# Building a nanobody interface on a greasy, positively charged patch

The target is the dinitrogenase iron-molybdenum cofactor biosynthesis domain-containing protein from *Methylotuvimicrobium alcaliphilum*, and the binder is a nanobody. Its site poses a mixed chemical problem. Met3, Leu87 and Phe101 offer greasy surface, but Lys85, Lys103, Lys107 and Arg77 surround it with positive charge, while Glu33 and Asp73 supply isolated negative charges. A binder must cover the greasy part without leaving charges unpaired or badly matched.

Structures and binding effects alike are computed by a model, not measured in the laboratory.

Target sequence: MTMKIAVASQNRKEVTGHTGRCRKFWIYRVEHESVTGKEILELTKEQSFHETSRLEPTPLDDINVLICGGIGDGLARRLAEKNIKVLVTKMIEPDLAIEAFLKGTLKTEPIEHHEHKH

Starting nanobody: QVQLVESGGGLVQAGGSLRLSCAASGRTSDLLTMGWFRQAPGKEREFVAAIQLIFGRTYYADSVKGRFTISRDNAKNTVYLQMNSLKPEDTAVYYCAASEKYDIDREGVGSYDYWGQGTQVTVSS

Here is the predicted structure of the unmutated complex.
């Protein structure tokens, strides 16, 4: 079983806290709970979640998990519709976040959901 | 908001088997862990088993390890507890629980955000 895990990382060093505008993602390939590959994926500005609709394909459509420092409710729902699990963390280093994720010890924050009254 | 509904409880003789189901509905995409607890009359609610919903890692109380198996069907948002070699001391109300947290004390009741109403399991001698 192979899993792809994206970590939002605009500066390529730290986990990014605003996923919608993020264009750079570390992509980790995981087999049998071990990292077997790591590469950077860079979206064009036009490919970012901020600039694309929920119906447009993205280069991230084949990931299983997204780790980030923050995400809006709308984007979280968009990713959930594609069967992508989202984990929000305060951890700073992408490699350490992946290590904690694989060990089951990654501390996560809730995704804020907006209440709308009509 | 998530709702959990247990089913599959009943009366069974010692040595027998039962399979419990817990169906989750509502905003289930945020769930990261589901588990089972049980409570016998006059006792505290105690941990039975948990499953992490991404990798499918399983965790068991020592008293049920080797006899009970937790599993999941993510397409149905359902978790199962297969209970084999049942003993009278397994008699309890079994509760499904779910958490939106990844790193939790899986044995702690306080780690779980959502709870079902429970299903009775009675194991006769």
């Amino acid at each position: 079983m192979t899993m792809k895990i994206a970590v939002a990382s605009q500066n390529r060093k730290e986990v990014t806290g605003h996923t919608g505008r993020c264009r750079k993602f570390w992509i980790y390939r995981v087999e049998h709970e071990s990292v077997t590959g790591k590469e950077i994926l860079e979206l064009t500005k036009e490919q970012s979640f901020h600039e694309t609709s929920r119906l447009e394909p993205t280069p991230l459509d084949d990931i299983n998990v997204l780790i980030c420092g923050g995400i809006g409710d709308g984007l979280a729902r968009r990713l959930a519709e594609k069967n992508i699990k989202v984990l929000v963390t305060k951890m700073i280093e992408p490699d350490l976040a992946i290590e904690a994720f694989l060990k089951g010890t990654l501390k996560t924050e809730p995704i804020e959901h907006h209440e709308h009254k009509h | 908001q998530v709702q959990l509904v247990e089913s599959g409880g009943g009366l069974v003789q010692a040595g027998g088997s039962l399979r419990l189901s817990c169906a989750a509905s509502g905003r289930t995409s945020d769930l990261l862990t589901m588990g089972w607890f049980r409570q016998a009359p006059g006792k505290e609610r105690e941990f039975v088993a948990a499953i992490q919903l991404i990798f499918g890692r399983t965790y068991y109380a020592d008293s049920v390890k080797g006899r009970f198996t937790i599993s999941r069907d993510n397409a149905k948002n359902t978790v199962y507890l297969q209970m084999n070699s049942l003993k009278p001391e397994d008699t309890a109300v079994y509760y499904c629980a779910a958490s939106e947290k990844y790193d939790i004390d899986r044995e702690g009741v306080g780690s779980y955000d959502y709870w079902g109403q429970g299903t009775q399991v009675t194991v006769s001698s």

Residues are numbered sequentially along each chain. In the starting model, CDR1 runs beside the target's Lys85 and His113, CDR2 covers Met3 and Phe101, and CDR3 reaches the loop from Gly104 to Thr108. Each mutant is compared with the parent, the best design so far.

## Phenylalanine in place of Arg57

Arg57, in CDR2, forms a salt bridge with the target's Glu33, and its side chain hydrogen-bonds to the backbone of Leu102. The edit swaps this charged group for an aromatic ring.

The mutant is a poorer predicted binder, and the parent stays. Phe57 still lies against Glu33 but makes neither polar contact. The likely reason is that a neutral ring cannot answer the glutamate's charge.

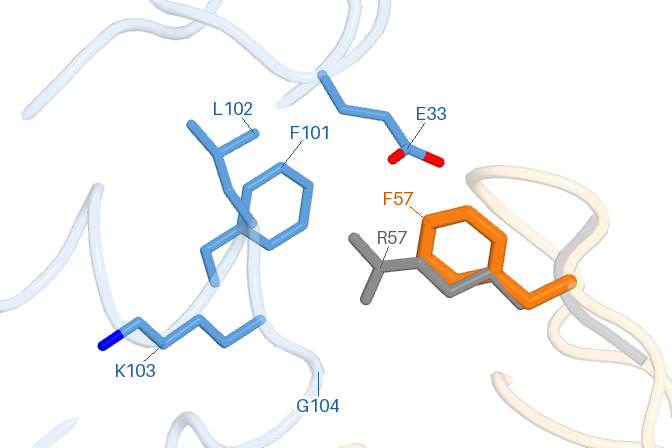
Phenylalanine in place of Arg57, with the old side chain gray, the new one orange and target residues, including Glu33 and Leu102, blue. These views use one predicted model apiece and draw its polar contacts as dashes; only those that persist from model to model count as bonds in the text.

## Glutamate in place of Leu31, with tyrosine in place of Phe55

Leu31, in CDR1, hydrogen-bonds through its backbone to the target's Lys85. Phe55, in CDR2, covers Met3, Glu33, Phe101 and Leu102. This mutant puts an acid at the first position and adds a hydroxyl to the ring at the second.

It is a far poorer predicted binder and is not carried forward. The model finds no dependable placement for it, so there are no new contacts to interpret. Both edits add polarity, which may suit this greasy region badly, but the pair cannot show which one does the harm.

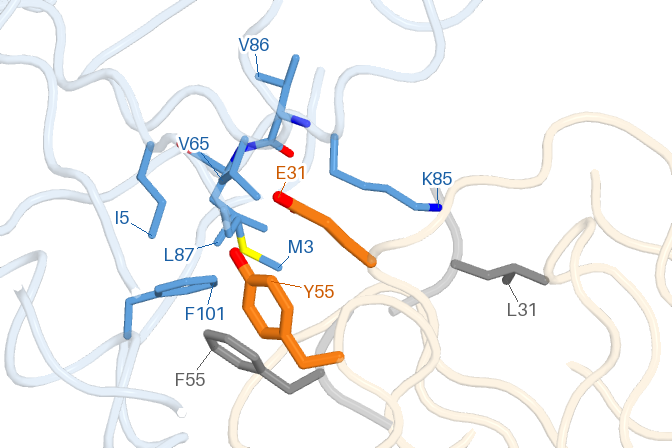
The double mutant at Leu31 and Phe55 laid onto the parent's pose, near the target's Met3, Lys85, Leu87 and Phe101.

## Glutamine in place of Leu32

Leu32, in CDR1, rests against the target's Leu87. Glutamine is similar in length but ends in a polar amide.

This mutant is a poorer predicted binder, so the parent is kept. Gln32 still touches Leu87; what changes is the character of the contact. An amide probably gains less than a greasy side chain from lying against leucine.

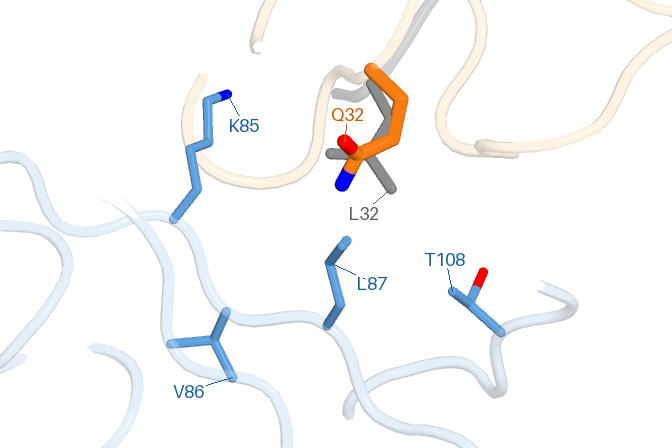
Glutamine in place of Leu32, shown with the target's Lys85, Val86, Leu87 and Thr108.

## Leucine in place of Phe55

This edit returns to Phe55 alone, with its contacts to the target's Met3, Glu33, Phe101 and Leu102. Leucine keeps the greasy character but is smaller and has no ring.

The mutant is a better predicted binder and becomes the new parent. Leu55 keeps Met3, Phe101 and Leu102 and gives up only Glu33. A compact greasy side chain may simply fit here better than a bulky ring beside an acid.

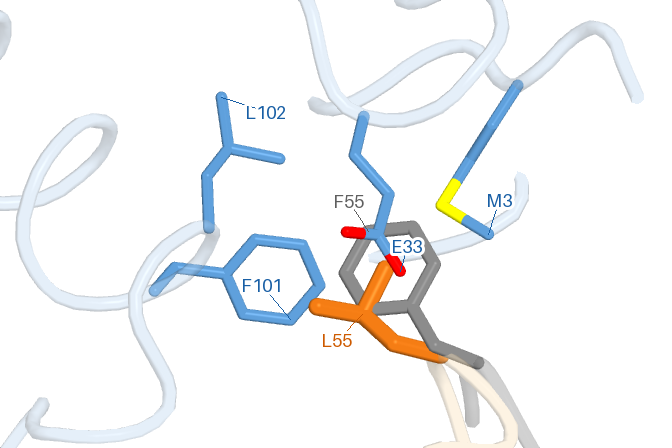
Leucine in place of Phe55, shown with the target's Met3, Glu33, Phe101 and Leu102.

## Asparagine in place of Leu32

Back at CDR1, the parent's Leu32 still lies on the target's Leu87. Asparagine is shorter than glutamine but carries the same amide.

Predicted binding is about level with the parent's, and the edit is not kept. Asn32 hydrogen-bonds to the target's Lys85 in place of the greasy contact, while Leu55 loses its touch on Met3. The new polar bond plausibly offsets what is lost.

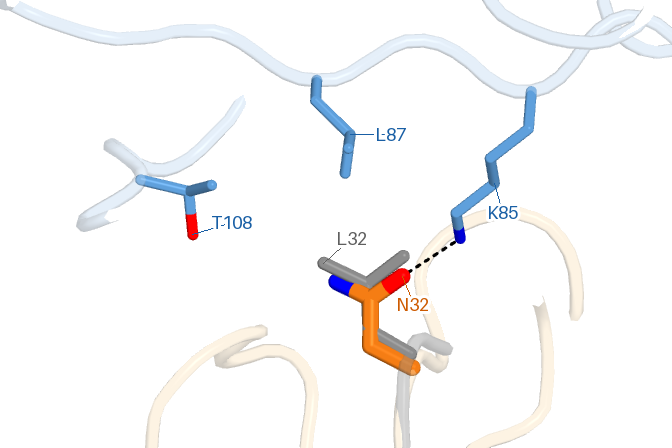
Asparagine in place of Leu32, shown with the target's Lys85, Leu87 and Thr108.

## Serine in place of Leu55

Leu55 now covers the target's Met3, Phe101 and Leu102. Serine removes most of that greasy bulk.

The computed result is essentially unchanged, and the parent stays. Ser55 itself only grazes Met1. Elsewhere, the binder's Gln52 gains contact with Gly104, including a side-chain hydrogen bond to its backbone, and Lys101 comes to rest on Pro110. These gains may compensate for the smaller side chain.

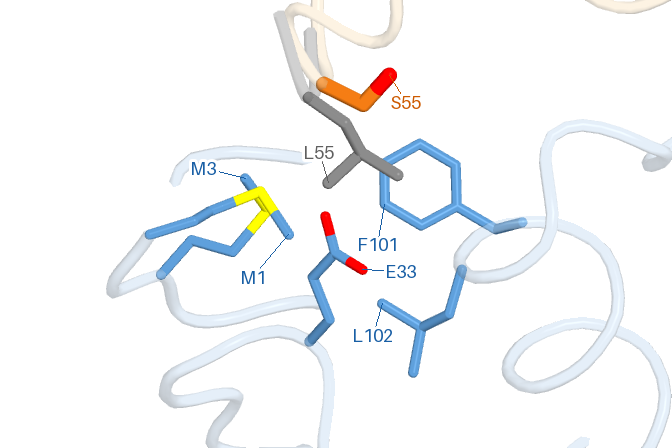
Serine in place of Leu55, shown with target residues including Met1, Met3, Phe101 and Leu102.

## Aspartate in place of Tyr102, with isoleucine in place of Asp103

Both residues sit in CDR3. Tyr102 covers the target's Phe101, Gly104 and Leu106, and its side chain hydrogen-bonds to the backbone of Phe101. Asp103 lies against Thr105 and Lys107 and forms a salt bridge with the lysine. The mutant has an acid where the ring was and a greasy side chain where the acid was.

It is a far poorer predicted binder and is set aside. No reliable bound arrangement emerges. Losing both the broad aromatic surface and the charge opposite Lys107 is a plausible cause, though the two effects cannot be separated.

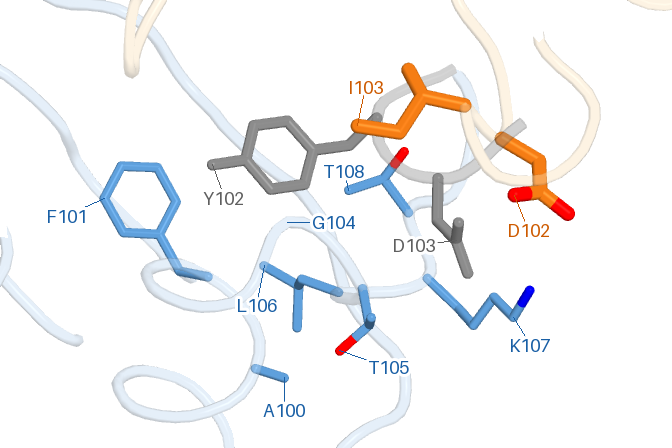
The double mutant at Tyr102 and Asp103 laid onto the parent's pose, near the target's Phe101, Gly104, Leu106 and Lys107.

## Arginine in place of Leu32

The parent's Leu32 again rests on the target's Leu87, with Lys85 nearby. Arginine brings length and a positive charge.

The mutant is a far poorer predicted binder, and the parent is retained. The model cannot place it with any assurance. Repulsion from Lys85 is a likely contributor, since neutral Asn32 is tolerated at the same spot.

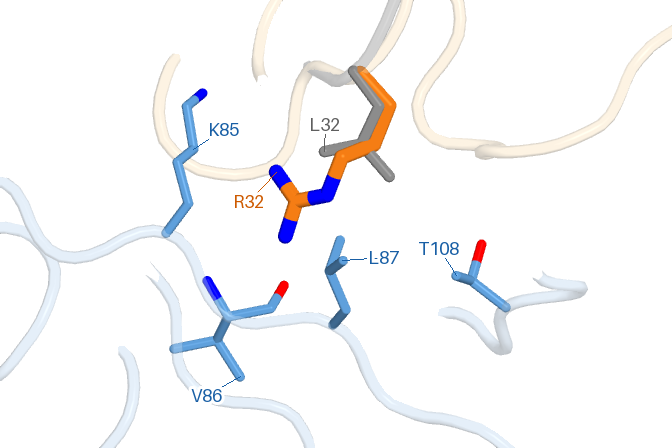
Arginine in place of Leu32 laid onto the parent's pose, near the target's Lys85, Leu87 and Thr108.

## Phenylalanine in place of Leu55, with glutamate in place of Lys101

Leu55 covers the target's Met3, Phe101 and Leu102, while Lys101, in CDR3, only brushes Thr108. The mutant restores the ring at 55 and reverses the charge at 101.

This is a far poorer predicted binder, and neither edit is kept. Its placement on the target is uncertain. Phe55 was accommodated beside Lys101 in the starting design, so Glu101 may be the larger problem, but it is never tested alone and the contacts give no clear reason.

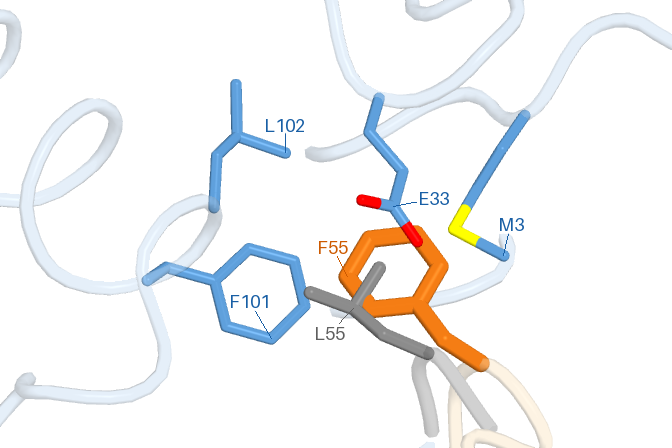
Phenylalanine in place of Leu55, from the double mutant, shown with the target's Met3, Glu33, Phe101 and Leu102.

## Tyrosine in place of Lys101

Lys101 has little to do in the parent beyond its glancing contact with the target's Thr108. Tyrosine replaces the flexible charged chain with an aromatic ring.

The mutant is a better predicted binder and becomes the new parent. Tyr101 settles against Pro110, while Arg57 loses a hydrogen bond to the backbone of Lys103. Aromatic rings often stack well on proline, which probably outweighs that loss.

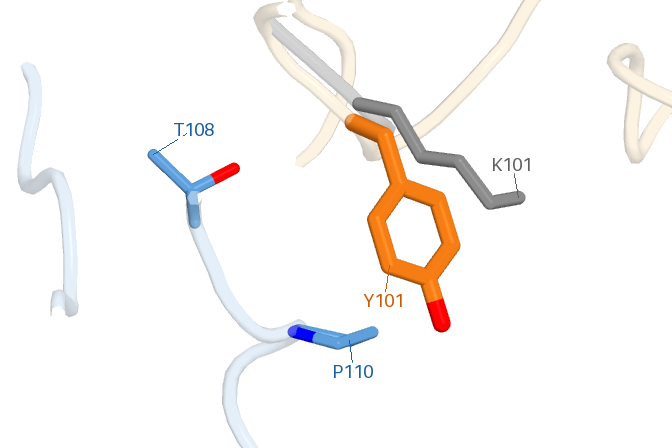
Tyrosine in place of Lys101, shown with the target's Thr108 and Pro110.

## Alanine in place of Ile54, with isoleucine in place of Glu100

Ile54, in CDR2, covers the target's Lys85, Leu87 and Phe101. Glu100, in CDR3, just reaches Thr108 and Pro110. One edit trims a greasy side chain; the other replaces an acid with one.

Together they make a better predicted binder, and both enter the new parent. Ala54 keeps Lys85 and Phe101, and Ile100 lies on Pro110. Leu32 also reaches Thr108, Gln52 touches Gly104, and the backbone bond to Lys85 passes from Ser29 to Thr28. The added greasy contact at Pro110 may help, but the gain belongs to the pair.

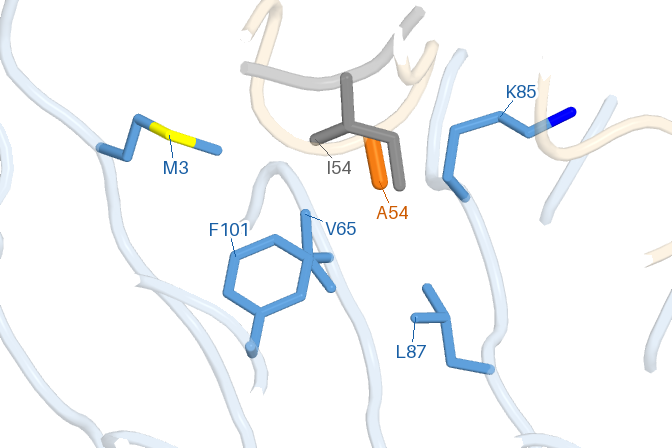
Alanine in place of Ile54, from the double mutant, shown with target residues including Met3, Lys85, Leu87 and Phe101.

## Phenylalanine in place of Leu31

Leu31's recorded contact is its backbone hydrogen bond to the target's Lys85. Phenylalanine enlarges the side chain but keeps it greasy.

Predicted binding barely differs, and the parent stays. Phe31 preserves the backbone bond, Asp30 gains contact with Ile111, and the neighboring backbone bond to Lys85 moves from Thr28 back to Ser29. Retaining greasy character probably explains the tolerance.

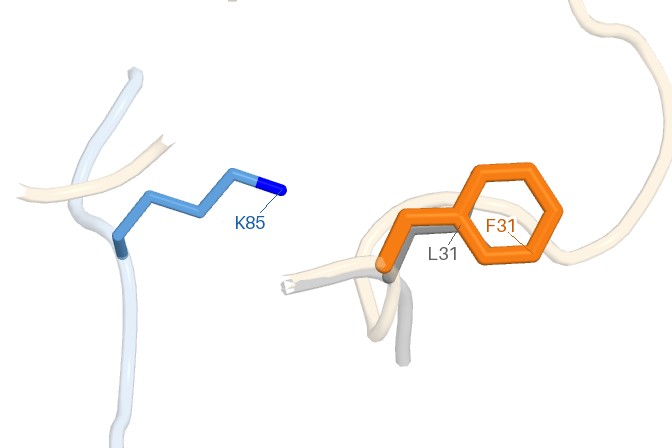
Phenylalanine in place of Leu31, shown with the target's Lys85.

## Lysine in place of Ser29, with methionine in place of Asp30

Ser29 skims the target's Ala76, Arg77, Ala80, Lys85 and Ile111. Asp30 lies against His113 and hydrogen-bonds to it. The edits bring a positive charge to 29 and remove the negative one at 30.

The mutant is a far poorer predicted binder and is not adopted. The whole pose shifts, neither new side chain holds a lasting contact, and Thr28 loses its backbone bond to Lys85. A more positive loop probably suits a surface containing Arg77 and Lys85 poorly, although the edits are not separated.

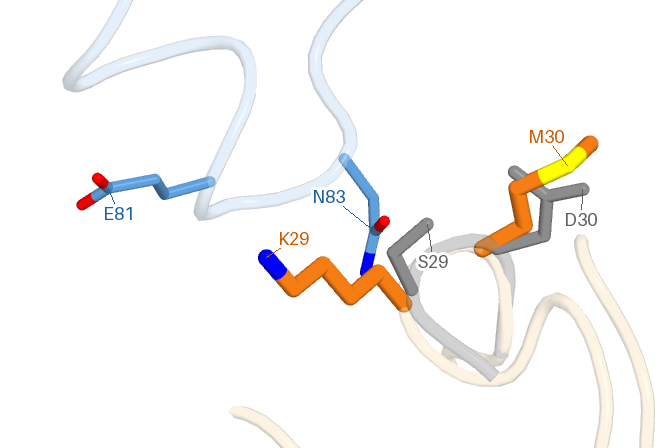
The double mutant at Ser29 and Asp30 in its new pose, with the old binder laid onto it, near the target's Glu81 and Asn83.

## Aspartate in place of Leu31, with phenylalanine in place of Leu55

Leu31 keeps its backbone bond to the target's Lys85; Leu55 covers Phe101 and Leu102. This mutant combines an acid at 31 with the ring at 55.

It is a far poorer predicted binder, leaving the parent in place. No trustworthy pose results. An acid at 31 may lose more by leaving greasy surroundings than it gains near Lys85, but Phe55 could contribute too.

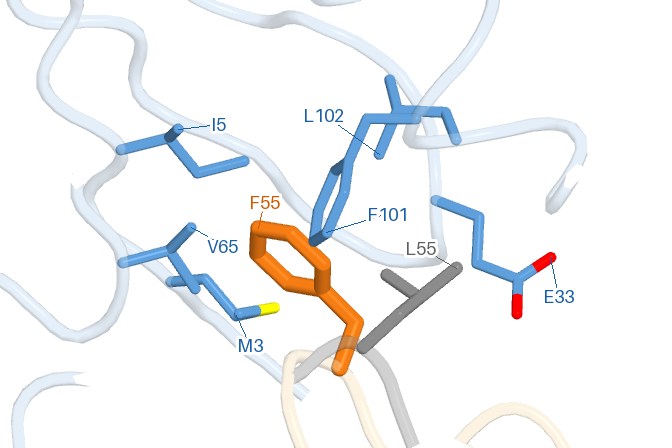
The double mutant at Leu31 and Leu55 laid onto the parent's pose, with the view on position 55 near the target's Met3, Glu33, Phe101 and Leu102.

## Valine in place of Leu55

Leu55 sits on the target's Phe101 and Leu102. Valine is slightly shorter and equally greasy.

The two designs are predicted to bind about equally well, and the parent is kept. Val55 retains both contacts, so the similar size and character plausibly account for the result.

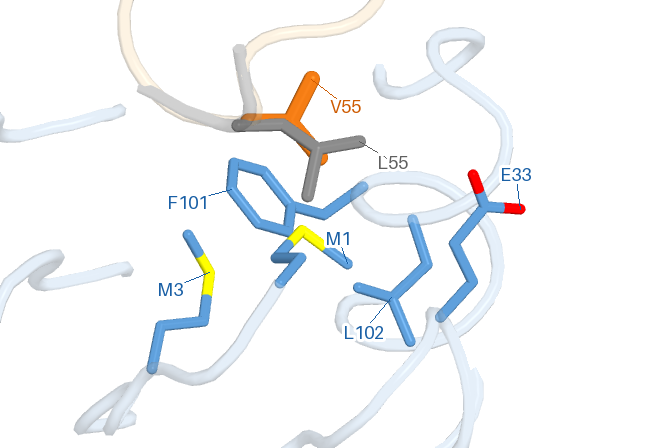
Valine in place of Leu55, shown with target residues including Met3, Glu33, Phe101 and Leu102.

## Histidine in place of Leu31

Here Leu31 changes alone, again starting from its backbone bond to the target's Lys85. Histidine has a ring, but a polar one.

This is a far poorer predicted binder, and the edit is dropped. The model gives no firm placement. Since Phe31 is tolerated, polarity is a likelier cause than the ring's size.

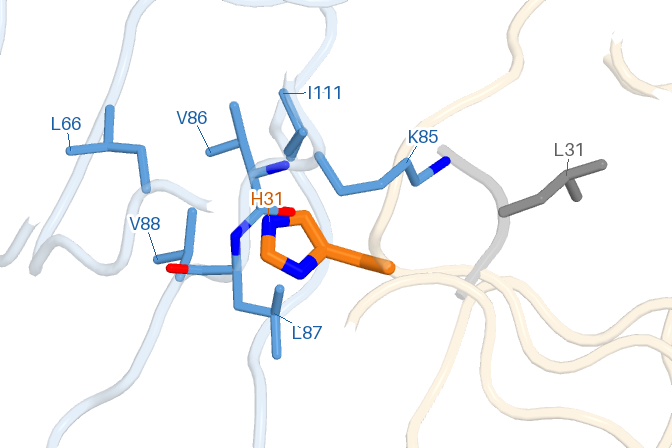
Histidine in place of Leu31 laid onto the parent's pose, near the target's Lys85, Leu87 and Ile111.

## Tyrosine in place of Arg57

Arg57 still pairs with the target's Glu33 and hydrogen-bonds to the backbone of Leu102. Tyrosine offers a ring with a hydroxyl, but no positive charge.

The mutant is a poorer predicted binder, and Arg57 remains. Tyr57 touches Glu33 and keeps the bond to Leu102's backbone, while Gln52 loses Gly104. The missing salt bridge is the likeliest reason, as it is also absent with Phe57.

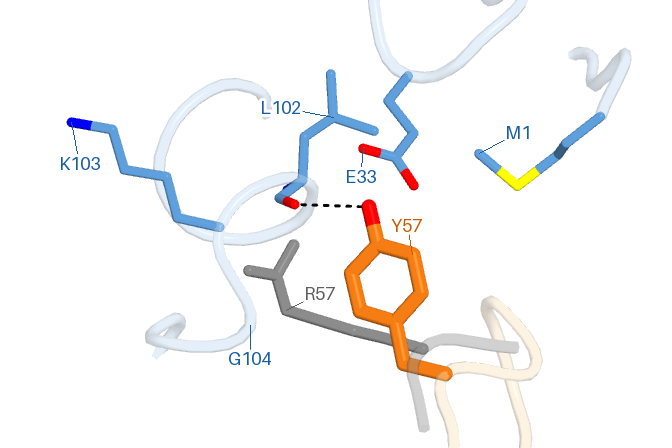
Tyrosine in place of Arg57, shown with target residues including Glu33, Leu102 and Gly104.

## Tyrosine in place of Thr28

Thr28, in CDR1, contributes a backbone hydrogen bond to the target's Lys85. Tyrosine adds a large aromatic side chain.

Predicted binding stays about the same, and the parent is retained. Tyr28 only skims Lys85 and no longer makes the backbone bond. The contacts do not explain why this loss costs so little.

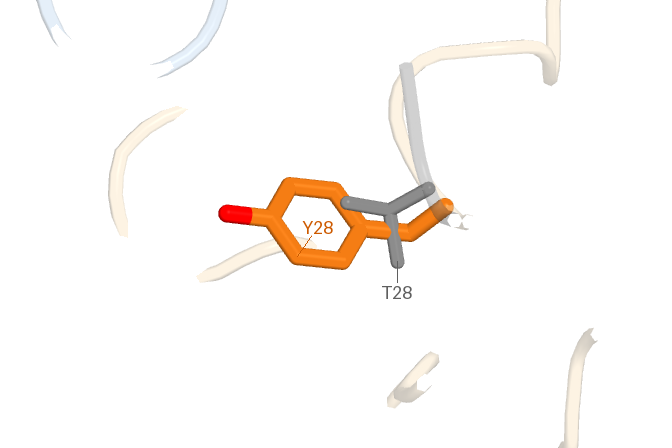
Tyrosine in place of Thr28, with no target residue close enough to be drawn.

## The final design

The best design carries alanine in place of Ile54, leucine in place of Phe55, isoleucine in place of Glu100 and tyrosine in place of Lys101. It is a far better predicted binder than the starting nanobody.

Final nanobody: QVQLVESGGGLVQAGGSLRLSCAASGRTSDLLTMGWFRQAPGKEREFVAAIQLALGRTYYADSVKGRFTISRDNAKNTVYLQMNSLKPEDTAVYYCAASIYYDIDREGVGSYDYWGQGTQVTVSS

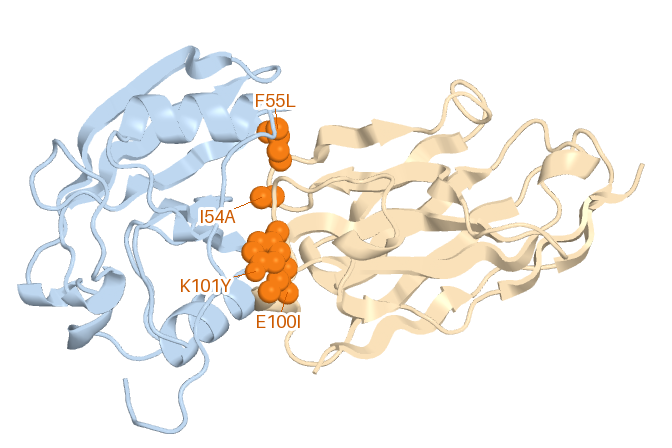
The whole final complex, with the target pale blue, the binder pale orange and the side chains that differ from the start as orange spheres.

## What this target wants from a binder

The predictions favor a positive charge at binder position 57, opposite the target's Glu33: both aromatic replacements for Arg57 do worse. At 55, a compact side chain serves best. Leucine improves on phenylalanine, while valine and serine roughly match leucine, so strong greasiness is not essential.

In CDR1, position 31 favors a greasy side chain. Leucine and phenylalanine are comparable, histidine alone is harmful, and both acids fail in company with another edit. Position 32 suits leucine or asparagine, but glutamine is worse and arginine much worse. Extra positive charge near Lys85 is best avoided.

In CDR3, tyrosine at 101 is favored against Pro110. Isoleucine at 100 adds contact there, but its benefit is known only together with Ala54. Keeping Tyr102 and Asp103, and likewise Ser29 and Asp30, is the cautious choice: each pair fails when changed together, and no single culprit is identified.